Sequence edits in a minibinder against a DUF2853 domain-containing protein

Target, a DUF2853 domain-containing protein from Gammaproteobacteria: MSQLDQKIELYTKSLVEKCGVTPDADLLKAVTKAMGPSIYNADAEIVAAGEKDEVTTLKENFIKGKLGVTNQAQVDAAFDAAVEKMGSSNPRKYRAVLSYLIVVDLGKQSLFV

Starting binder, 73 residues: MLSIKEMEEKITRAITAAAAEEGDEEDREVYYTFLADAIRAVRKLPKPLSREEFKKWFLRNFPGNQAEWEKIQ

Structure prediction before any mutation:
């Protein structure tokens, strides 16, 4: 079993158990790969949702840059909705899980699959 | 100052070497997908960057990839 497969299992569990979402397996794998090698670093695979610079970077480079969604209110709402689904106090907000939720919320699946 | 091409070459060398250390093809593909994304992003840069500007740009565009930056010589 590859490390990638182990991560997909971990992120699937998080989506099911924390978010109440049964993920599309092909989409989750594609989004997880798009996170890059950061998924292989235990600290790097987790988003510090309380860190302004990290949140700004995710909104600017992922949501606006990669997903092409430029309306600031829509960007902010999608980010906030995803964090709420994961649970605001959840200490393990995986970058791939957060990104997956945002892609689905904004209807941007076609960029990945 | 680093040209677009020099930045491409530095990223390519570092990420290809890192991918080669993975024994599983699926894990190497994570690195190759990342490399493709990084090269596309570098090619959109409007001008050469200093090394410090390149570092800031890289970490902003690829959050969580500090370890990959440290492999870029």
């Amino acid at each position: 079993m590859s490390q990638l497969d182990q991560k997909i299992e971990l992120y699937t569990k998080s989506l099911v158990e924390k978010c109440g979402v049964t993920p599309d397996a092909d989409l989750l794998k594609a989004v997880t790969k798009a996170m890059g090698p950061s998924i292989y670093n235990a600290d790097a695979e987790i988003v510090a949702a309380g860190e302004k610079d990290e949140v700004t970077t995710l909104k600017e480079n992922f949501i606006k840059g990669k997903l092409g969604v430029t309306n600031q209110a829509q960007v902010d709402a999608a980010f906030d909705a995803a964090v709420e689904k994961m649970g605001s106090s959840n200490p393990r907000k995986y970058r791939a899980v957060l990104s997956y939720l945002i892609v689905v919320d904004l209807g941007k699946q076609s960029l990945f699959v | 100052m680093l040209s677009i091409k020099e930045m491409e070459e530095k990223i390519t060398r570092a990420i290809t070497a890192a991918a080669a250390e993975e024994g599983d093809e699926e894990d190497r593909e994570v690195y190759y997908t990342f490399l493709a994304d990084a090269i596309r992003a570098v090619r959109k840069l409007p001008k050469p960057l200093s090394r410090e500007e390149f570092k800031k740009w890289f970490l902003r565009n690829f959050p969580g990839n500090q370890a990959e930056w440290e492999k870029i010589q």

All structures and binding outcomes here are computed predictions, not measurements.

1. The first candidate is T33E/D37E. In the starting binder's second helix, T33 grazes target K33 and D37 forms a salt bridge with target K66. If the binder undergoes these edits, its complex is predicted to form more readily. E37 keeps the bridge to K66, and E33 adds one to target K33. The new charge pair is the likelier cause, though neither edit is tested alone. This candidate becomes the parent.

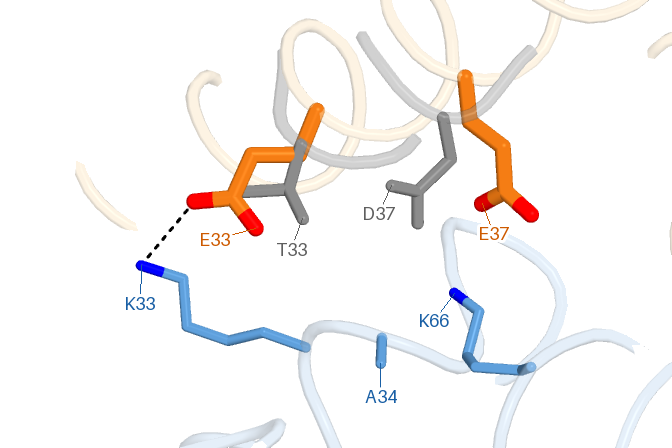
T33E and D37E beside target K33, A34 and K66, with old side chains gray, new ones orange and target residues blue. These views use one predicted model apiece and draw its polar contacts as dashes; the text goes by what most predictions agree on, which may be fewer bonds.

2. V30M/E68L alters V30, which sits against target L4, G36, P37 and Y40, and E68, which rests on target P37 from the fourth helix. The pair appears, in the model, to impair binding severely. M30 trades target L4 for K33, and L68 scarcely reaches P37. Poorer fit at either position could be responsible, and the parent stays.

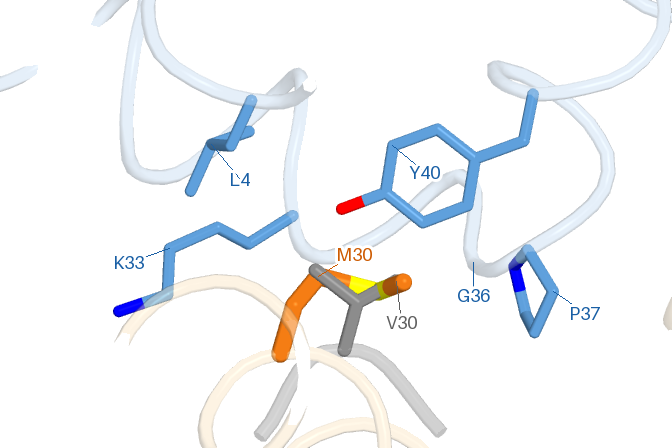
V30M with target L4, K33, G36, P37 and Y40.

3. E22V/D24N/E26N/E68Q follows. Loop residues E22 and D24 respectively hydrogen-bond to target Q3 and lie against target S2. E26 hydrogen-bonds to S2 and pairs with target K29, near the like-charged D5, while E68 contacts target P37. Within the binder, these changes leave predicted affinity about the same. N24 and Q68 preserve their packing, but V22 and N26 give up the polar bonds, and binder R60 loses a backbone hydrogen bond to target N61. These bonds may be dispensable, or relief of the repulsion with D5 may offset their loss. The parent is retained.

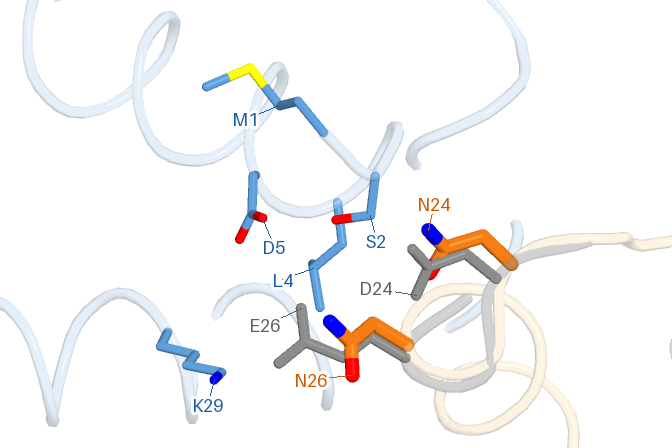
E26N and D24N near target M1, S2, L4, D5 and K29.

4. E33K/E68L replaces the glutamates that bridge to target K33 and lean on target P37. This variant is predicted to bind far worse and is dropped. Both new side chains make only glancing contact. Setting lysine opposite lysine plausibly hurts, but E68L, shared with candidate 2, may also contribute.

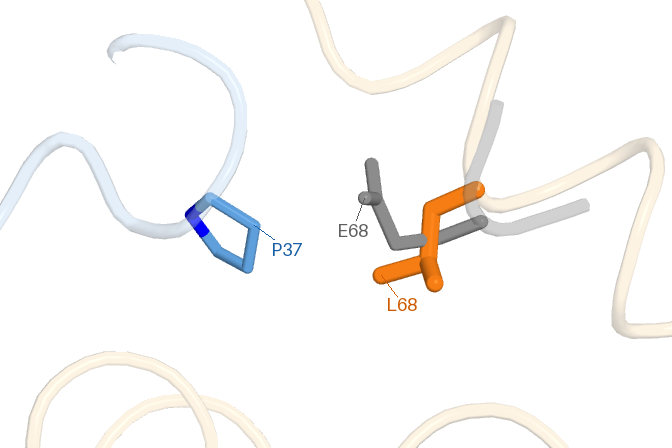
E68L beside target P37.

5. E22D/D24A shortens the loop residues that hydrogen-bond to target Q3 and touch target S2. When it is introduced, the modelled complex is much weaker, so the parent stands. D22 hardly reaches Q3, while A24 still meets S2. The contacts do not explain this, since candidate 3 loses the Q3 bond without evident cost.

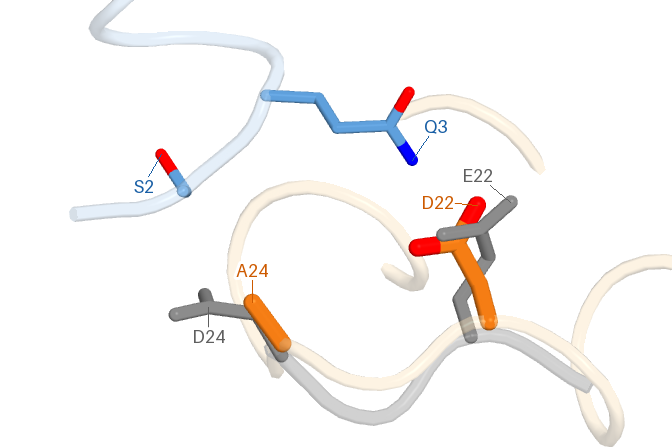
D24A and E22D with target S2 and Q3.

6. E37D/E68D trims one carbon each from the glutamates facing target K66 and P37. With these edits, the complex is expected to form less readily. Both aspartates keep their partners, so any explanation, such as less comfortable reach, is tentative. Neither edit is kept.

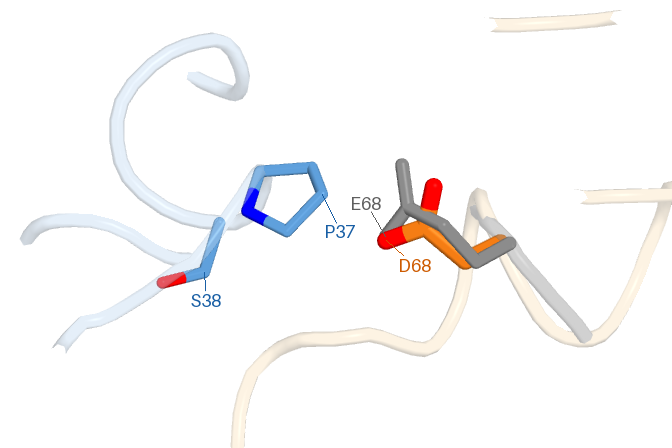
E68D near target P37 and S38.

7. E26R/V30T changes the glutamate that binds target S2 and K29 and the valine nestled among target L4, G36, P37 and Y40. The edits appear to impair predicted binding greatly and are discarded. R26 bridges to target D5 instead, and T30 loses L4. Binder D27 also leaves target Y40, and binder E33 loses its salt bridge. The new charge pair seemingly cannot offset this wider loosening.

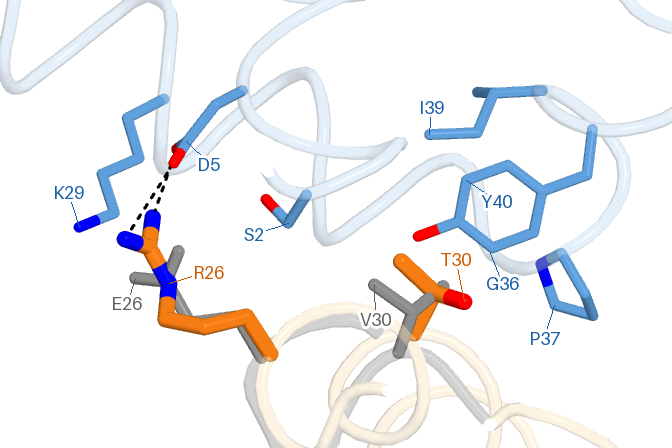
V30T and E26R with target S2, D5, K29, G36, P37, I39 and Y40.

8. D27Q/V30Y enlarges V30, in its largely nonpolar site, and D27, which hydrogen-bonds to the target backbone at Q3 and L4 and to target Y40. The change sharply decreases computed affinity, and no reliable binding arrangement emerges. Glutamine may overshoot the backbone groups that suit a short carboxylate, or tyrosine may crowd the valine's site. The parent remains.

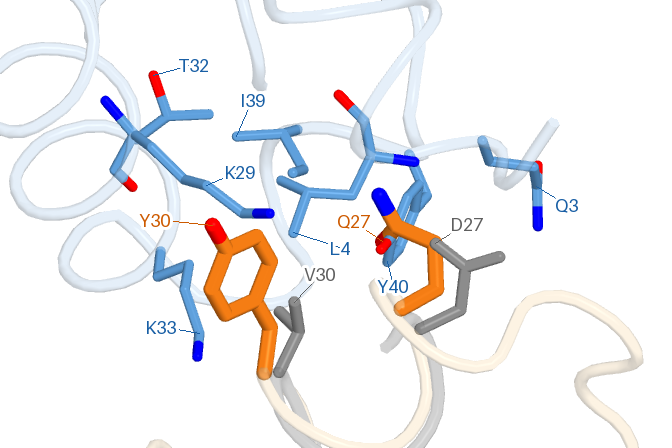
V30Y and D27Q laid onto the parent's pose, with target Q3, L4, K29, T32, K33, I39 and Y40.

9. In E33D/R40K/N61E/E68F, the outgoing E33 pairs with target K33, R40 has no stable partner, N61 brushes the target's own N61, and E68 touches target P37. The variant is predicted to bind worse and is set aside. D33 keeps the bridge, and K40 and E61 change little, but F68 has no lasting contact. Losing P37 there is a plausible, unisolated cause.

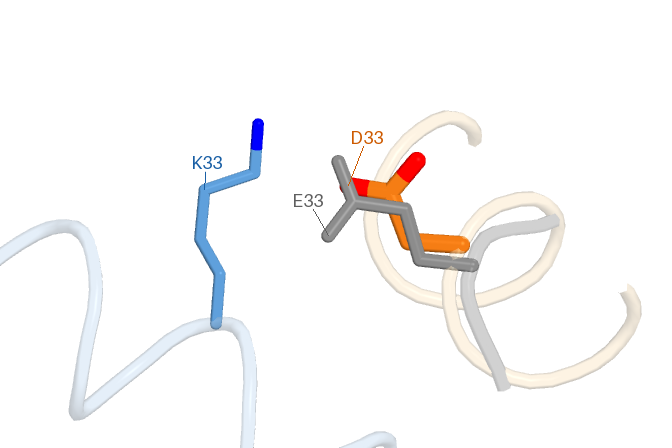
E33D opposite target K33.

10. Y31F/E33R/E37D/N65H alters Y31, which lies on target P37 and Y40, the partners of target K33 and K66, and loop residue N65, which skims target P37 and S38. With these edits, the predicted complex is far weaker and has no dependable geometry. Repulsion between R33 and target K33 is one suspect among several. The parent is unchanged.

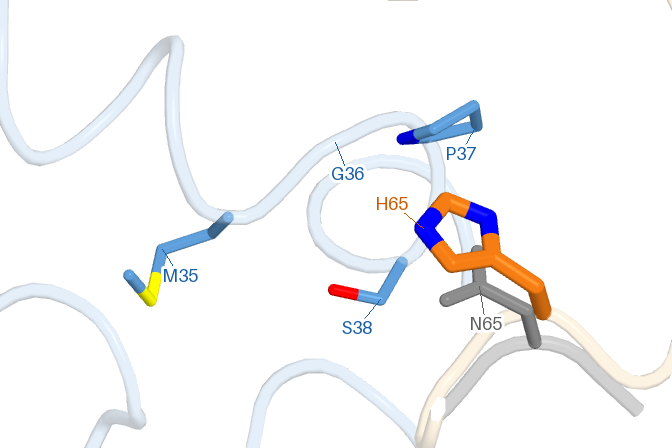
N65H laid onto the parent's pose, with target M35, G36, P37 and S38.

11. D24N/E33Q/P63L/G64T covers the contacts of D24 with target S2, E33 with target K33 and P63 with target T57, plus G64, which grazes target S38, A44 and R95. If the binder takes these edits, the complex is expected to form less readily, and they are not kept. N24 holds S2 and L63 adds R95, but Q33 cannot form a salt bridge, T64 makes no stable contact, and binder E68 leaves target P37. These losses probably outweigh the gain.

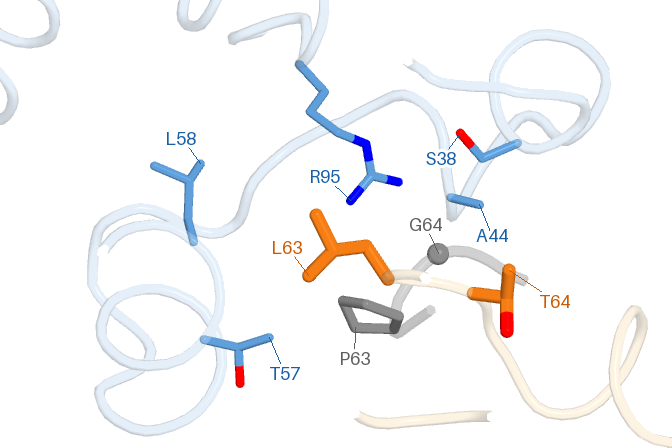
P63L and G64T with target S38, A44, T57, L58 and R95.

12. Of the residues edited in L2I/I4P/Y31F/K55R, only Y31 steadily touches the target, at P37 and Y40. The set appears to improve predicted binding and becomes the parent. F31 covers the same residues, while the other three stay out of steady contact. Binder N65 now hydrogen-bonds to the target backbone at M35 and S38. A plain aromatic ring may suit this patch better, although the other edits could act through the binder's fold.

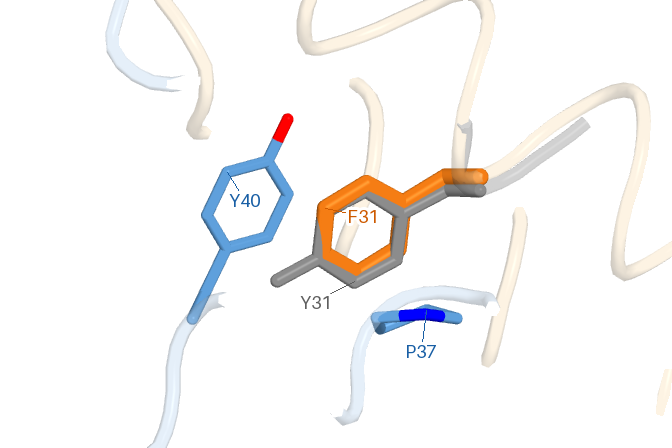
Y31F against target P37 and Y40.

13. D24Q/N65M replaces D24, next to target S2, and N65, which bonds to the target backbone at M35 and S38. The change greatly decreases modelled affinity, leaving the binder's placement uncertain. Methionine cannot reproduce the amide's hydrogen bonds, a likely cost, though Q24 may share responsibility. The parent stays.

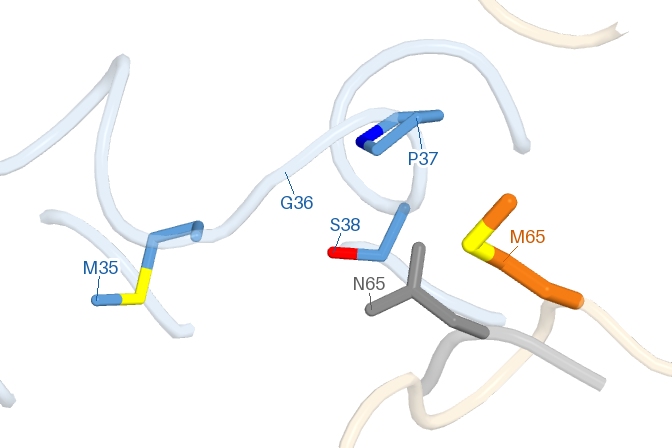
N65M laid onto the parent's pose, with target M35, G36, P37 and S38.

14. E33R/G64Y edits the partner of target K33 and the glycine lying lightly against target S38, A44 and R95. The variant is predicted to bind far worse, with no trustworthy pose, and is dropped. Charge reversal again accompanies a large loss, while tyrosine may crowd the loop or restrict its backbone.

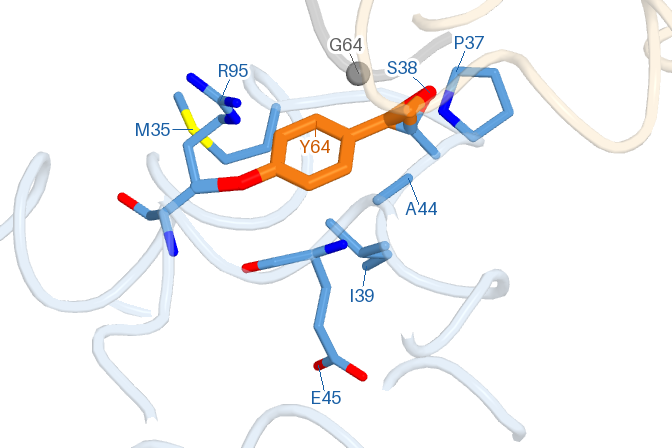
G64Y with target M35, P37, S38, I39, A44, E45 and R95.

15. V30G/E33V/R60H/E68T alters V30 on the patch around target P37, E33 at target K33, R60 loosely near target T57 and N61, and E68 on P37. Once these are introduced, the computed complex is much weaker and cannot be placed reliably. Removing both the valine's packing and the salt bridge probably leaves too little anchorage. The parent holds.

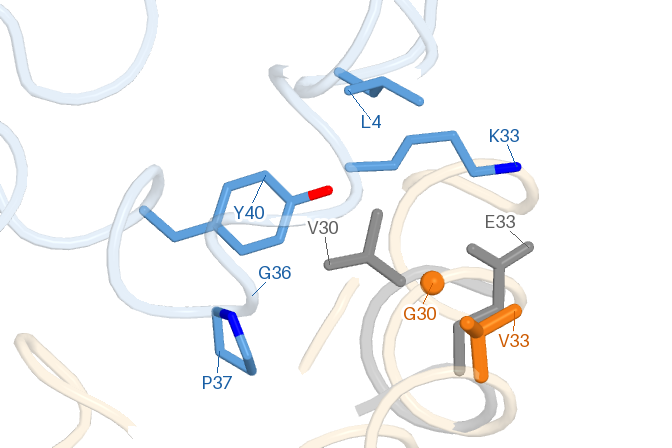
V30G and E33V laid onto the parent's pose, with target L4, K33, G36, P37 and Y40.

16. F31K/R60E replaces the ring on target P37 and Y40 and the arginine brushing target T57 and N61. With this pair, the complex is expected to form far less readily, and the parent is kept. E60 gains a backbone hydrogen bond to target N61, but K31 only skims its partners and binder N65 loses target M35. A flexible, charged chain is probably a poor substitute for the ring.

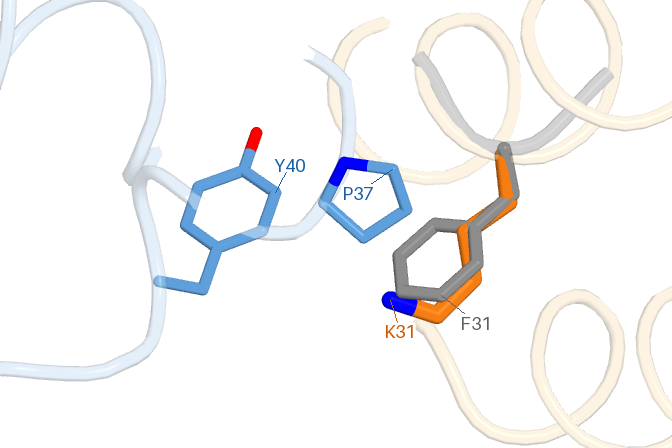
F31K beside target P37 and Y40.

17. E22H/V30I/F31I/E68Y changes E22, bonded to target Q3, and three residues touching target P37, of which V30 and F31 also meet Y40. The edits appear to impair predicted binding severely and are not carried forward. H22 moves to Y40, and the other three keep their partners, with I30 adding target K33. However, binder E33 loses its bridge, and binder N65 loses its bond to target M35 and its packing on S38. Altered shape may displace these polar contacts.

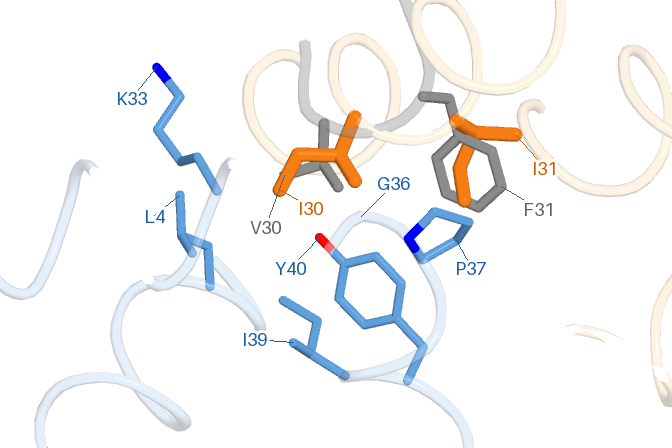
V30I and F31I with target L4, K33, G36, P37, I39 and Y40.

The best design is candidate 12, which carries L2I/I4P/Y31F/T33E/D37E/K55R and is predicted to bind far better than the starting binder, with a confidently modelled interface.

Final sequence: MISPKEMEEKITRAITAAAAEEGDEEDREVFYEFLAEAIRAVRKLPKPLSREEFRKWFLRNFPGNQAEWEKIQ

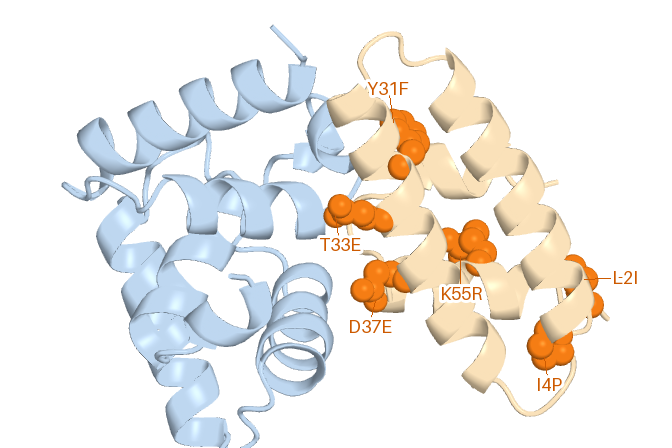
The final complex, with the target pale blue, the binder pale orange and side chains that differ from the start as orange spheres.

The predictions favor a binder whose second helix covers the target patch at L4, G36, P37 and Y40 with a compact valine at 30 and aromatic rings at 31 and 34, the last left unedited. Around this core, they favor D27 against the target backbone at Q3 and L4, acidic residues at 29 (also unedited) and 33 facing target K33, and N65 against the target backbone at M35 and S38. Position 68 fares best as glutamate, or perhaps glutamine, on target P37. The polar bonds from binder 22 and 26 look less essential, and the bridge from binder 37 to target K66 is absent from the final model. Although every edit comes in combination, the predictions argue against a positive charge at 31 or 33, replacing V30, bulk at 64, and hydrophobic side chains at 65 or 68.